Fitting an antibody Fv to a DUF2493 domain-containing protein

A tryptophan on a strand of the target, a DUF2493 domain-containing protein, offers a broad nonpolar face beside a helix studded with charges. An antibody Fv is modelled over this site. All structures and binding changes described here are computational predictions, not observations.

Target sequence: MKLLVCGGRDFMDRNIVFEVLDGVHAKRRIEVIIHGCARGADRLAGQWAKARGVLCAEVEAHWAAHGKGAGPRRNRAMLSLGPDGVVAFPGGDGTLNMIRIAEEAGIKVWLPCGMPEYKPTAPAGR

Starting Fv: VH: QVQLQESGPGLVKPSQTLSLTCSFSGFSSKYRFAGIGWIRQPSGKGLEWLAHITNHVGKYYNPSLKSRLTISKDTSKNQVSLKITSVTAADTAVYFCAHEFFIGGGLDYWGQGTLVTVSS VL: DIQMTQSTSSLSASVGDRVTITCRASQSINNYLNWYQQKPGKAVKLLIQYADNLESGVPSRFSGSGSGTDYTLTISSLQQEDFATYFCQQDLIYPWTFGQGTKLEIK

Here is the predicted structure of the unmutated complex.
């Protein structure tokens, strides 16, 4: 399984990231972690991959080249690597962008700690 | 050991509110990547997912029952509750609660179910 | 809503047979497909997650396959204890939906 991990730059709970990723790995082997090189959740996912001998694919945002559009561009680029799923730890607008575009692409997003501002796409009424 | 147990009223009159409780043990944490969902099965029919709630109180509902559903969690009692308003005979079913462990992990632990009959 | 269809509602087979149960989604579900076993008087049991990932403690005679809209559950050598109803379920898009079930009867 190719697993994309995202979350807030100030999500620093290593024990939670490791517990979540260990749980996923035990039920379905993770072959590569995909993350966006940010501090917080991304860095912790990279540390998990290193500690467990799991491959890591890192996609860095280029702020100088793209300004405020660098985060969304990096997030779309991570989707082009073909993740089988997304784990999103609590975060801000960049994390919400990642969740939305993954769901639009038909990729399941899992929120192990929830996300207060997250609203799943509801089916059309009638 | 992971255990879930449903409790409910058994019999409910039409137009009343059906209240169900799922008590769980053997897993619980504010940071666990688990959720509790509700599924029902009318006699001799298939399964219908109703709602689920995550440990951070994320709530998801089947839109086919629209605003009739309310799911809630009492972390101090390890309980999840489901309310269904304005019940009819179509709400007669066995009601299950079940645990969801992680992304693509399915509903890995189920209760035994509790029968609720809607009858005048 | 994603409709899940199990075209066979009841299937009879003998111990030792290879049995295949099919499930079709109304749109692509990207392998977000689970299989469950329901026996009278017992809790529902998760067999397979994510199309082909066997749940811990489930016998290796059970396997899942498929992609896109078409998925299968296979029992390679049917045993007496495999008499049950089998449900598929998608968990990609809310509402999560189940197939109507396939009852497996052993001759």
């Amino acid at each position: 399984m190719k697993l994309l991990v995202c979350g807030g730059r100030d999500f620093m709970d290593r024990n939670i990231v490791f517990e979540v990723l260990d749980g996923v790995h035990a039920k379905r082997r993770i072959e590569v972690i995909i993350h966006g090189c940010a501090r917080g959740a991304d860095r912790l996912a990279g540390q998990w991959a290193k500690a467990r001998g799991v491959l890591c694919a890192e996609v860095e945002a280029h702020w100088a080249a793209h300004g405020k559009g660098a985060g969304p561009r990096r997030n779309r680029a991570m989707l082009s690597l073909g993740p089988d799923g997304v784990v999103a730890f609590p975060g801000g607008d960049g994390t919400l962008n990642m969740i939305r575009i993954a769901e639009e692409a038909g990729i399941k997003v899992w929120l192990p700690c929830g996300m207060p501002e997250y609203k799943p796409t509801a089916p059309a009424g009638r | 050991q992971v255990q879930l147990q449903e409790s409910g009223p058994g019999l409910v009159k039409p137009s009343q509110t059906l209240s169900l409780t799922c008590s769980f043990s053997g897993f619980s944490s504010k940071y666990r990547f688990a959720g509790i969902g509700w599924i029902r099965q009318p006699s001799g029919k298939g399964l219908e997912w109703l709602a689920h709630i995550t440990n951070h109180v994320g709530k998801y509902y089947n839109p086919s029952l629209k605003s009739r559903l309310t799911i809630s969690k009492d972390t101090s009692k390890n309980q999840v509750s489901l309310k269904i308003t304005s019940v009819t005979a179509a709400d007669t079913a066995v009601y299950f609660c079940a645990h969801e462990f992680f992304i693509g992990g399915g509903l890995d632990y189920w209760g035994q179910g509790t029968l609720v009959t809607v009858s005048s | 809503d994603i409709q899940m269809t199990q075209s066979t509602s009841s299937l009879s087979a003998s111990v030792g047979d290879r049995v295949t149960i099919t499930c079709r989604a109304s749109q692509s579900i990207n392998n977000y497909l689970n299989w469950y076993q329901q026996k009278p008087g017992k809790a529902v049991k998760l067999l397979i997650q994510y199309a082909d990932n066997l749940e811990s403690g489930v016998p290796s005679r059970f396997s899942g396959s498929g992609s896109g809209t078409d998925y299968t559950l296979t029992i390679s050598s049917l045993q007496q204890e495999d008499f049950a109803t089998y449900f598929c379920q998608q968990d990609l898009i809310y509402p999560w939906t189940f197939g109507q079930g396939t009852k497996l009867e052993i001759k």

Numbering runs sequentially along each chain; binder residues are marked heavy or light. Initially, heavy F33, F102 and I103 gather around the tryptophan, target W110, while light Y32, D91 and L92 meet target K108.

Heavy E100, in CDR-H3, has no lasting contact with the target. What does heavy E100V do?

Result: The mutant is predicted to bind far worse than the start, and no reliable pose emerges. Contacts do not explain the loss, though the glutamate may support the shape of its loop.

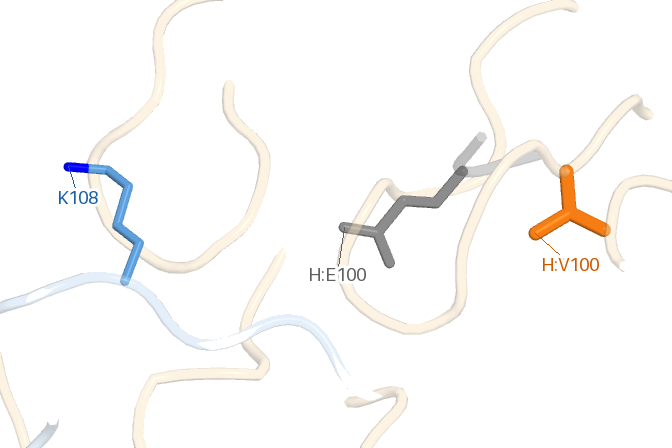
Heavy E100V near target K108, with the old side chain gray, the new one orange and the target blue. Dashes in these pictures mark polar contacts in a single prediction; a bond that most other predictions lack is treated as absent in the text.

Light Y94, in CDR-L3, only grazes target P120. How does light Y94N fare?

Result: It comes out ahead in the prediction and becomes the running best. The asparagine finds no steady partner, but the pose shifts: heavy T54 hydrogen-bonds to the backbone of target P112 and heavy H56 reaches target I16, while heavy I103 leaves target K108. Removing the ring may let the Fv settle more favorably.

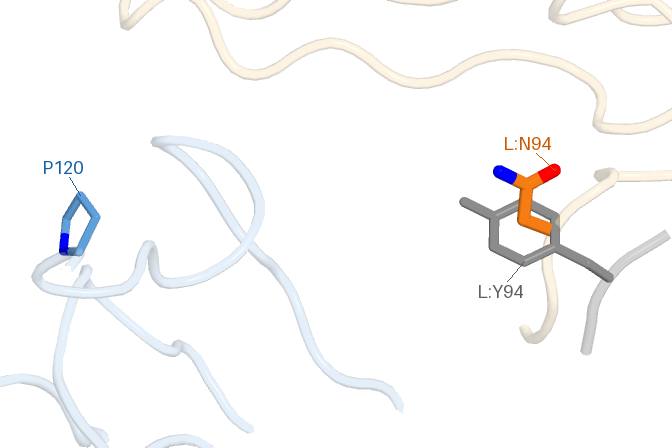
Light Y94N beside target P120.

Heavy H56, in CDR-H2, now rests against target I16 and C113. What follows from heavy H56N?

Result: The modelled interaction gets much weaker, and the mutant cannot be placed with confidence. Asparagine remains polar but probably cannot cover this nonpolar patch as the histidine ring does.

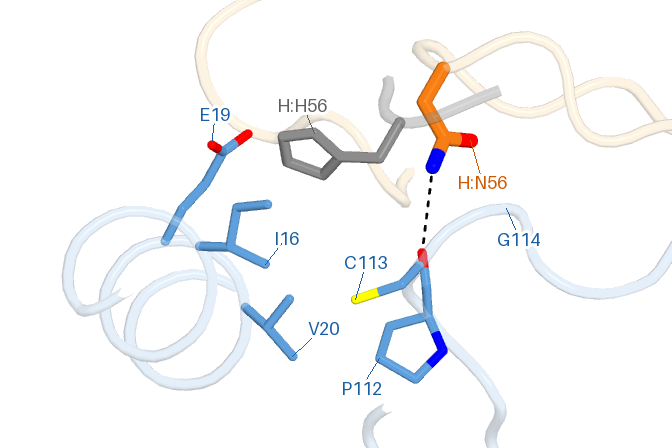
Heavy H56N among target I16, E19, V20 and C113.

Light N30, in CDR-L1, hydrogen-bonds to the backbone of target G106. What is the effect of light N30Y?

Result: This replacement is expected to reduce affinity sharply, and it yields no trustworthy pose. A long aromatic side chain is presumably unable to reproduce a short amide's bond to the target loop.

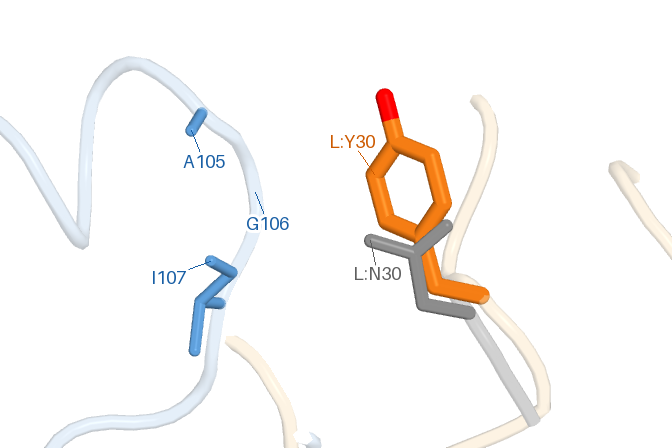
Light N30Y laid onto the earlier pose, by target A105, G106 and I107.

Light D91, in CDR-L3, hydrogen-bonds through its own backbone to target K108. What happens when light D91N removes its charge?

Result: The mutant is expected to be a far weaker binder, and its placement is uncertain. The backbone bond cannot explain this, since asparagine could make it too. Attraction to the lysine, seen as a salt bridge in the starting design, may still matter.

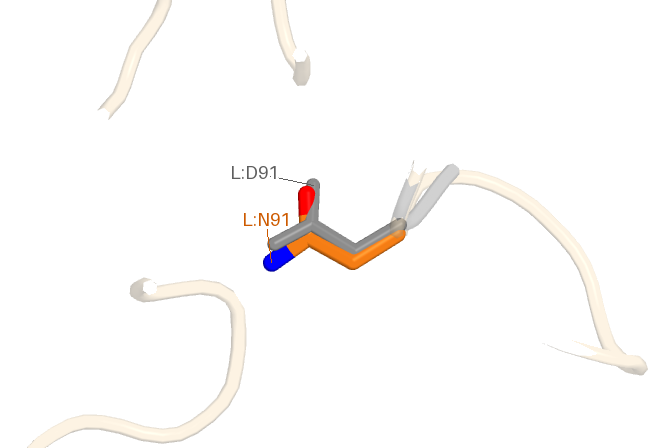
Light D91N, with no target residue near enough to draw.

Heavy I103, in CDR-H3, lies against target W110. Does moving its side-chain branch, with heavy I103L, make a difference?

Result: The replacement is expected to enhance affinity and joins light Y94N in the running best. Leucine touches target V24, G85 and K108 as well as W110, and its backbone bonds to target R28. Elsewhere, heavy R32 moves its salt bridge from target E19 to D22, and heavy N55 bonds to target E19. Branching farther from the backbone seems to suit the space between helix and strands.

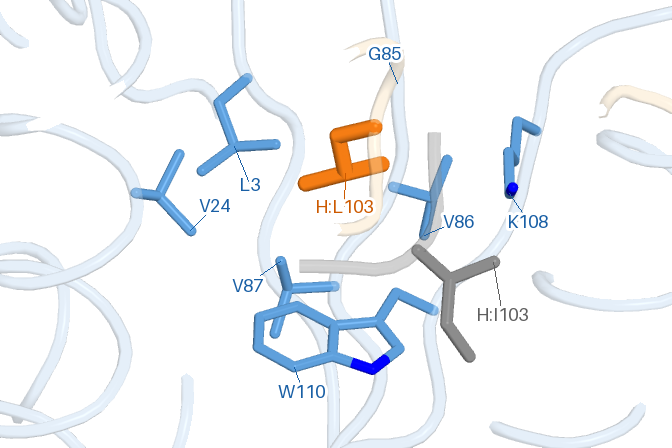
Heavy I103L, with the old binder laid onto the new pose, among target V24, G85, K108 and W110.

Light Y32, in CDR-L1, bonds to the backbone of target D84 and leans on target K108. How does light Y32D compare?

Result: It falls far behind in the prediction. Aspartate holds no stable contact, and a regained salt bridge between light D91 and target K108 does not compensate. The short acid likely lacks both the tyrosine's reach and its flat packing surface.

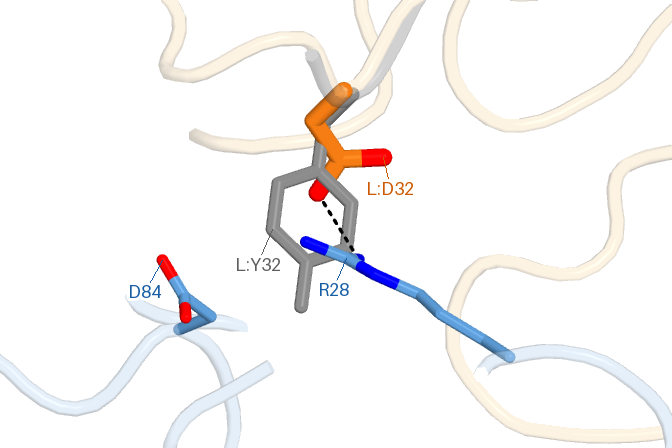
Light Y32D, with the old binder laid onto the new pose, near target R28 and D84.

The running best still has light N30 bonded to the backbone of target G106. What if light N30Q lengthens the amide by one carbon?

Result: Predicted binding is much worse. Glutamine merely brushes target A105, G106 and I107, and the hydrogen bond is gone. Together with the tyrosine mutant, this suggests a position with strict limits on length.

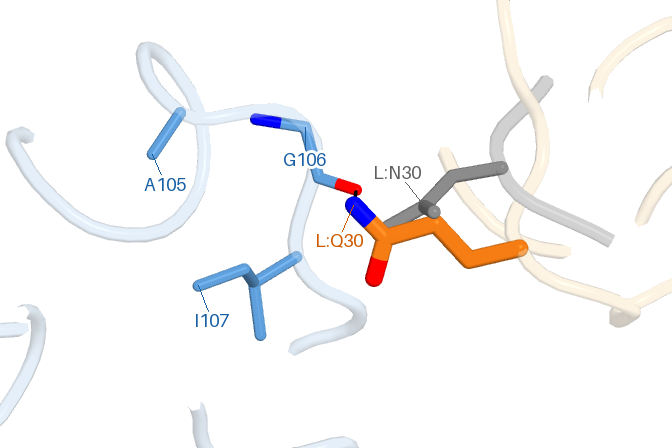
Light N30Q alongside target A105, G106 and I107.

Heavy Y60, in CDR-H2, hydrogen-bonds to the backbone of target L111. Where does heavy Y60N land?

Result: The modelled interaction gets weaker. Asparagine hardly reaches target L111, and heavy T54 loses its packing against target W110. The shorter side chain probably cannot span the gap to the backbone.

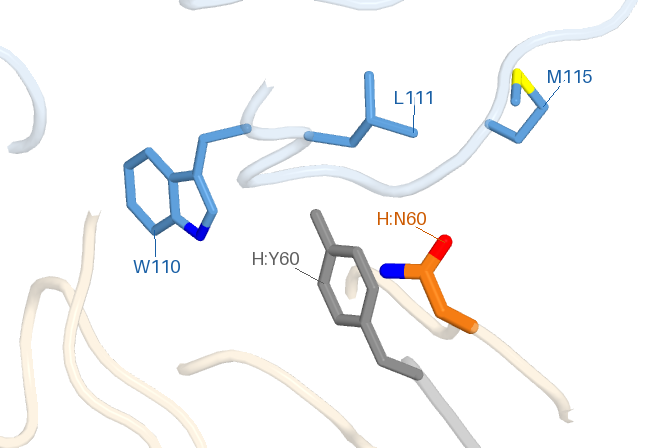
Heavy Y60N near target W110, L111 and M115.

Heavy T54, in CDR-H2, sits against target W110 and P112 and bonds to the latter's backbone. What comes of heavy T54V, which trades a hydroxyl for a methyl?

Result: This mutant is expected to be a weaker binder. Valine only skims target P112, the pose shifts, and heavy R32 loses its salt bridge. Because the two side chains are similar in shape, the missing hydroxyl is the likely cause.

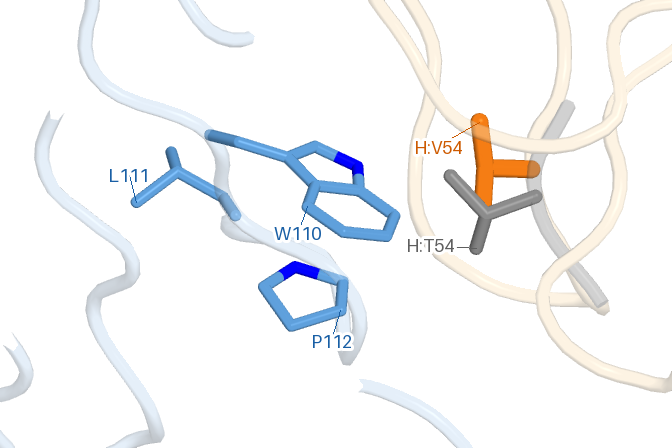
Heavy T54V beside target W110, L111 and P112.

Light L92, in CDR-L3, packs against target K108. How does the interface respond to light L92Y?

Result: A large drop in affinity is predicted, with no dependable pose to inspect. Leucine suits the hydrocarbon stem of a lysine, whereas the longer, rigid tyrosine may crowd the target loop.

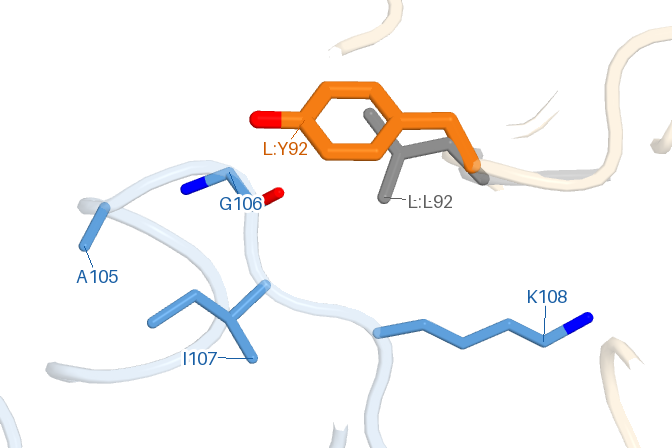
Light L92Y laid onto the earlier pose, by target A105 through K108.

Heavy R32, in CDR-H1, lies against target D22 and forms a salt bridge with it. What does heavy R32N change?

Result: The mutant comes out far behind in the prediction and has no convincing pose. Short, neutral asparagine presumably gives up the attraction to the acidic side of the helix.

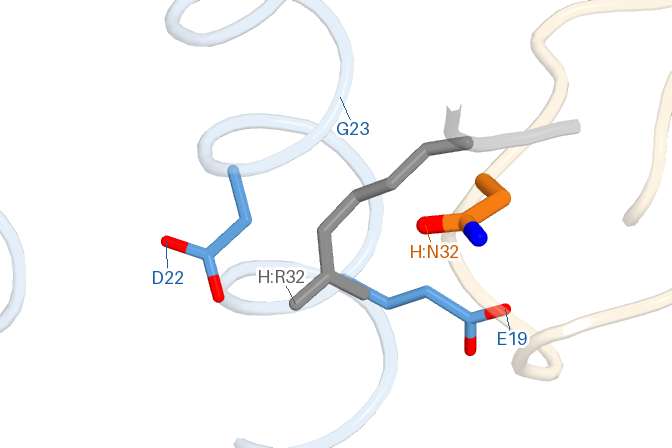
Heavy R32N laid onto the earlier pose, near target E19, D22 and G23.

Heavy V57, in CDR-H2, just brushes target P112, and light P95, in CDR-L3, has no consistent target contact. What about heavy V57G + light P95L?

Result: The pair is predicted to bind better, and both replacements enter the running best. Light L95 packs against target P120, while heavy G57 only grazes target P112 and C113. Heavy Y60 gains target Y118 and heavy F102 gains target V20 and G23, though heavy L103 loses its bond to target R28. Added nonpolar contact or freer loops could be responsible, but neither replacement is tested alone.

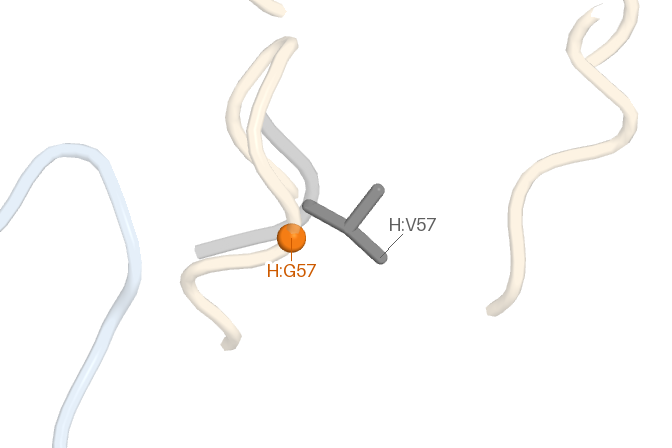
Heavy V57G, with no target residue within drawing range.

Light N94 now hydrogen-bonds to target K108, Y118 and the backbone of V109. What does restoring the tyrosine, with light N94Y, do in this setting?

Result: It is expected to reduce affinity, so asparagine stays. Tyrosine packs against and bonds to target W110, but the asparagine's bonds disappear, as does the contact between heavy T54 and target W110. The small amide appears to fit this polar junction better.

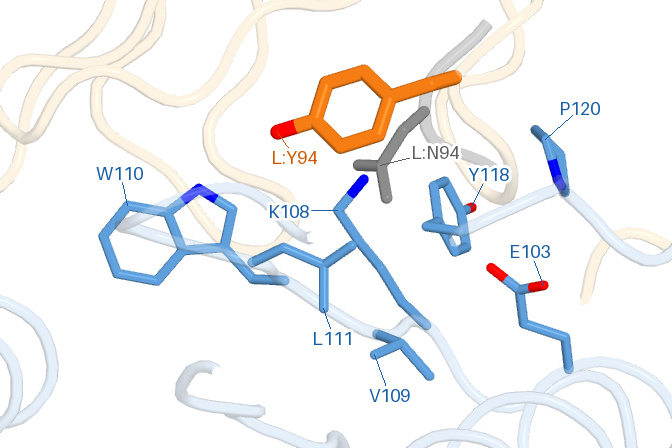
Light N94Y among target K108, V109, W110 and Y118.

The best design overall carries heavy V57G + heavy I103L + light Y94N + light P95L. It is predicted to bind far better than the start, with a confidently modelled interface.

Final Fv: VH: QVQLQESGPGLVKPSQTLSLTCSFSGFSSKYRFAGIGWIRQPSGKGLEWLAHITNHGGKYYNPSLKSRLTISKDTSKNQVSLKITSVTAADTAVYFCAHEFFLGGGLDYWGQGTLVTVSS VL: DIQMTQSTSSLSASVGDRVTITCRASQSINNYLNWYQQKPGKAVKLLIQYADNLESGVPSRFSGSGSGTDYTLTISSLQQEDFATYFCQQDLINLWTFGQGTKLEIK

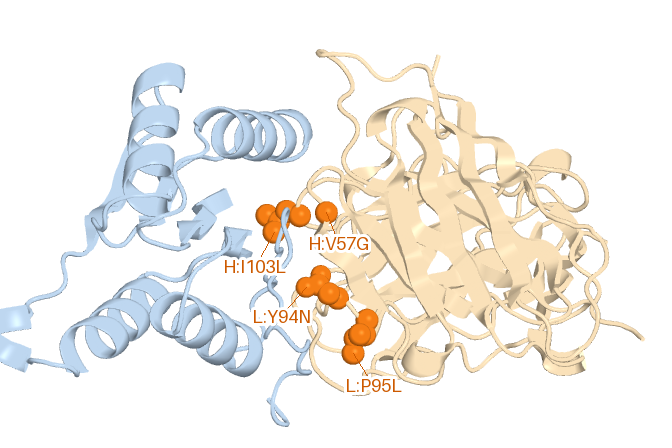
The final complex, with the target pale blue, the binder pale orange and side chains that differ from the start as orange spheres.

The predictions favor a nonpolar center, with aromatic heavy F102 and aliphatic heavy L103 covering target V24 and W110. Around it, they favor a positive charge at heavy 32 facing target D22, a ring at heavy 56 against target I16 and C113, and the combination of light Y32, D91 and L92 around target K108. Bonds to the target backbone appear to need polar groups of matching reach: short at light N30, light N94 and heavy T54, long at light Y32 and heavy Y60. The light N30 bond, however, is not among the final model's contacts. Heavy G57 and light L95 are supported only as a pair.

The same predictions argue against adding bulk at light 30, 92 or 94, shortening the tyrosines at light 32 and heavy 60, or removing the hydroxyl of heavy T54. They also favor keeping the charged residues heavy R32, light D91 and heavy E100, even though the last makes no steady contact with the target.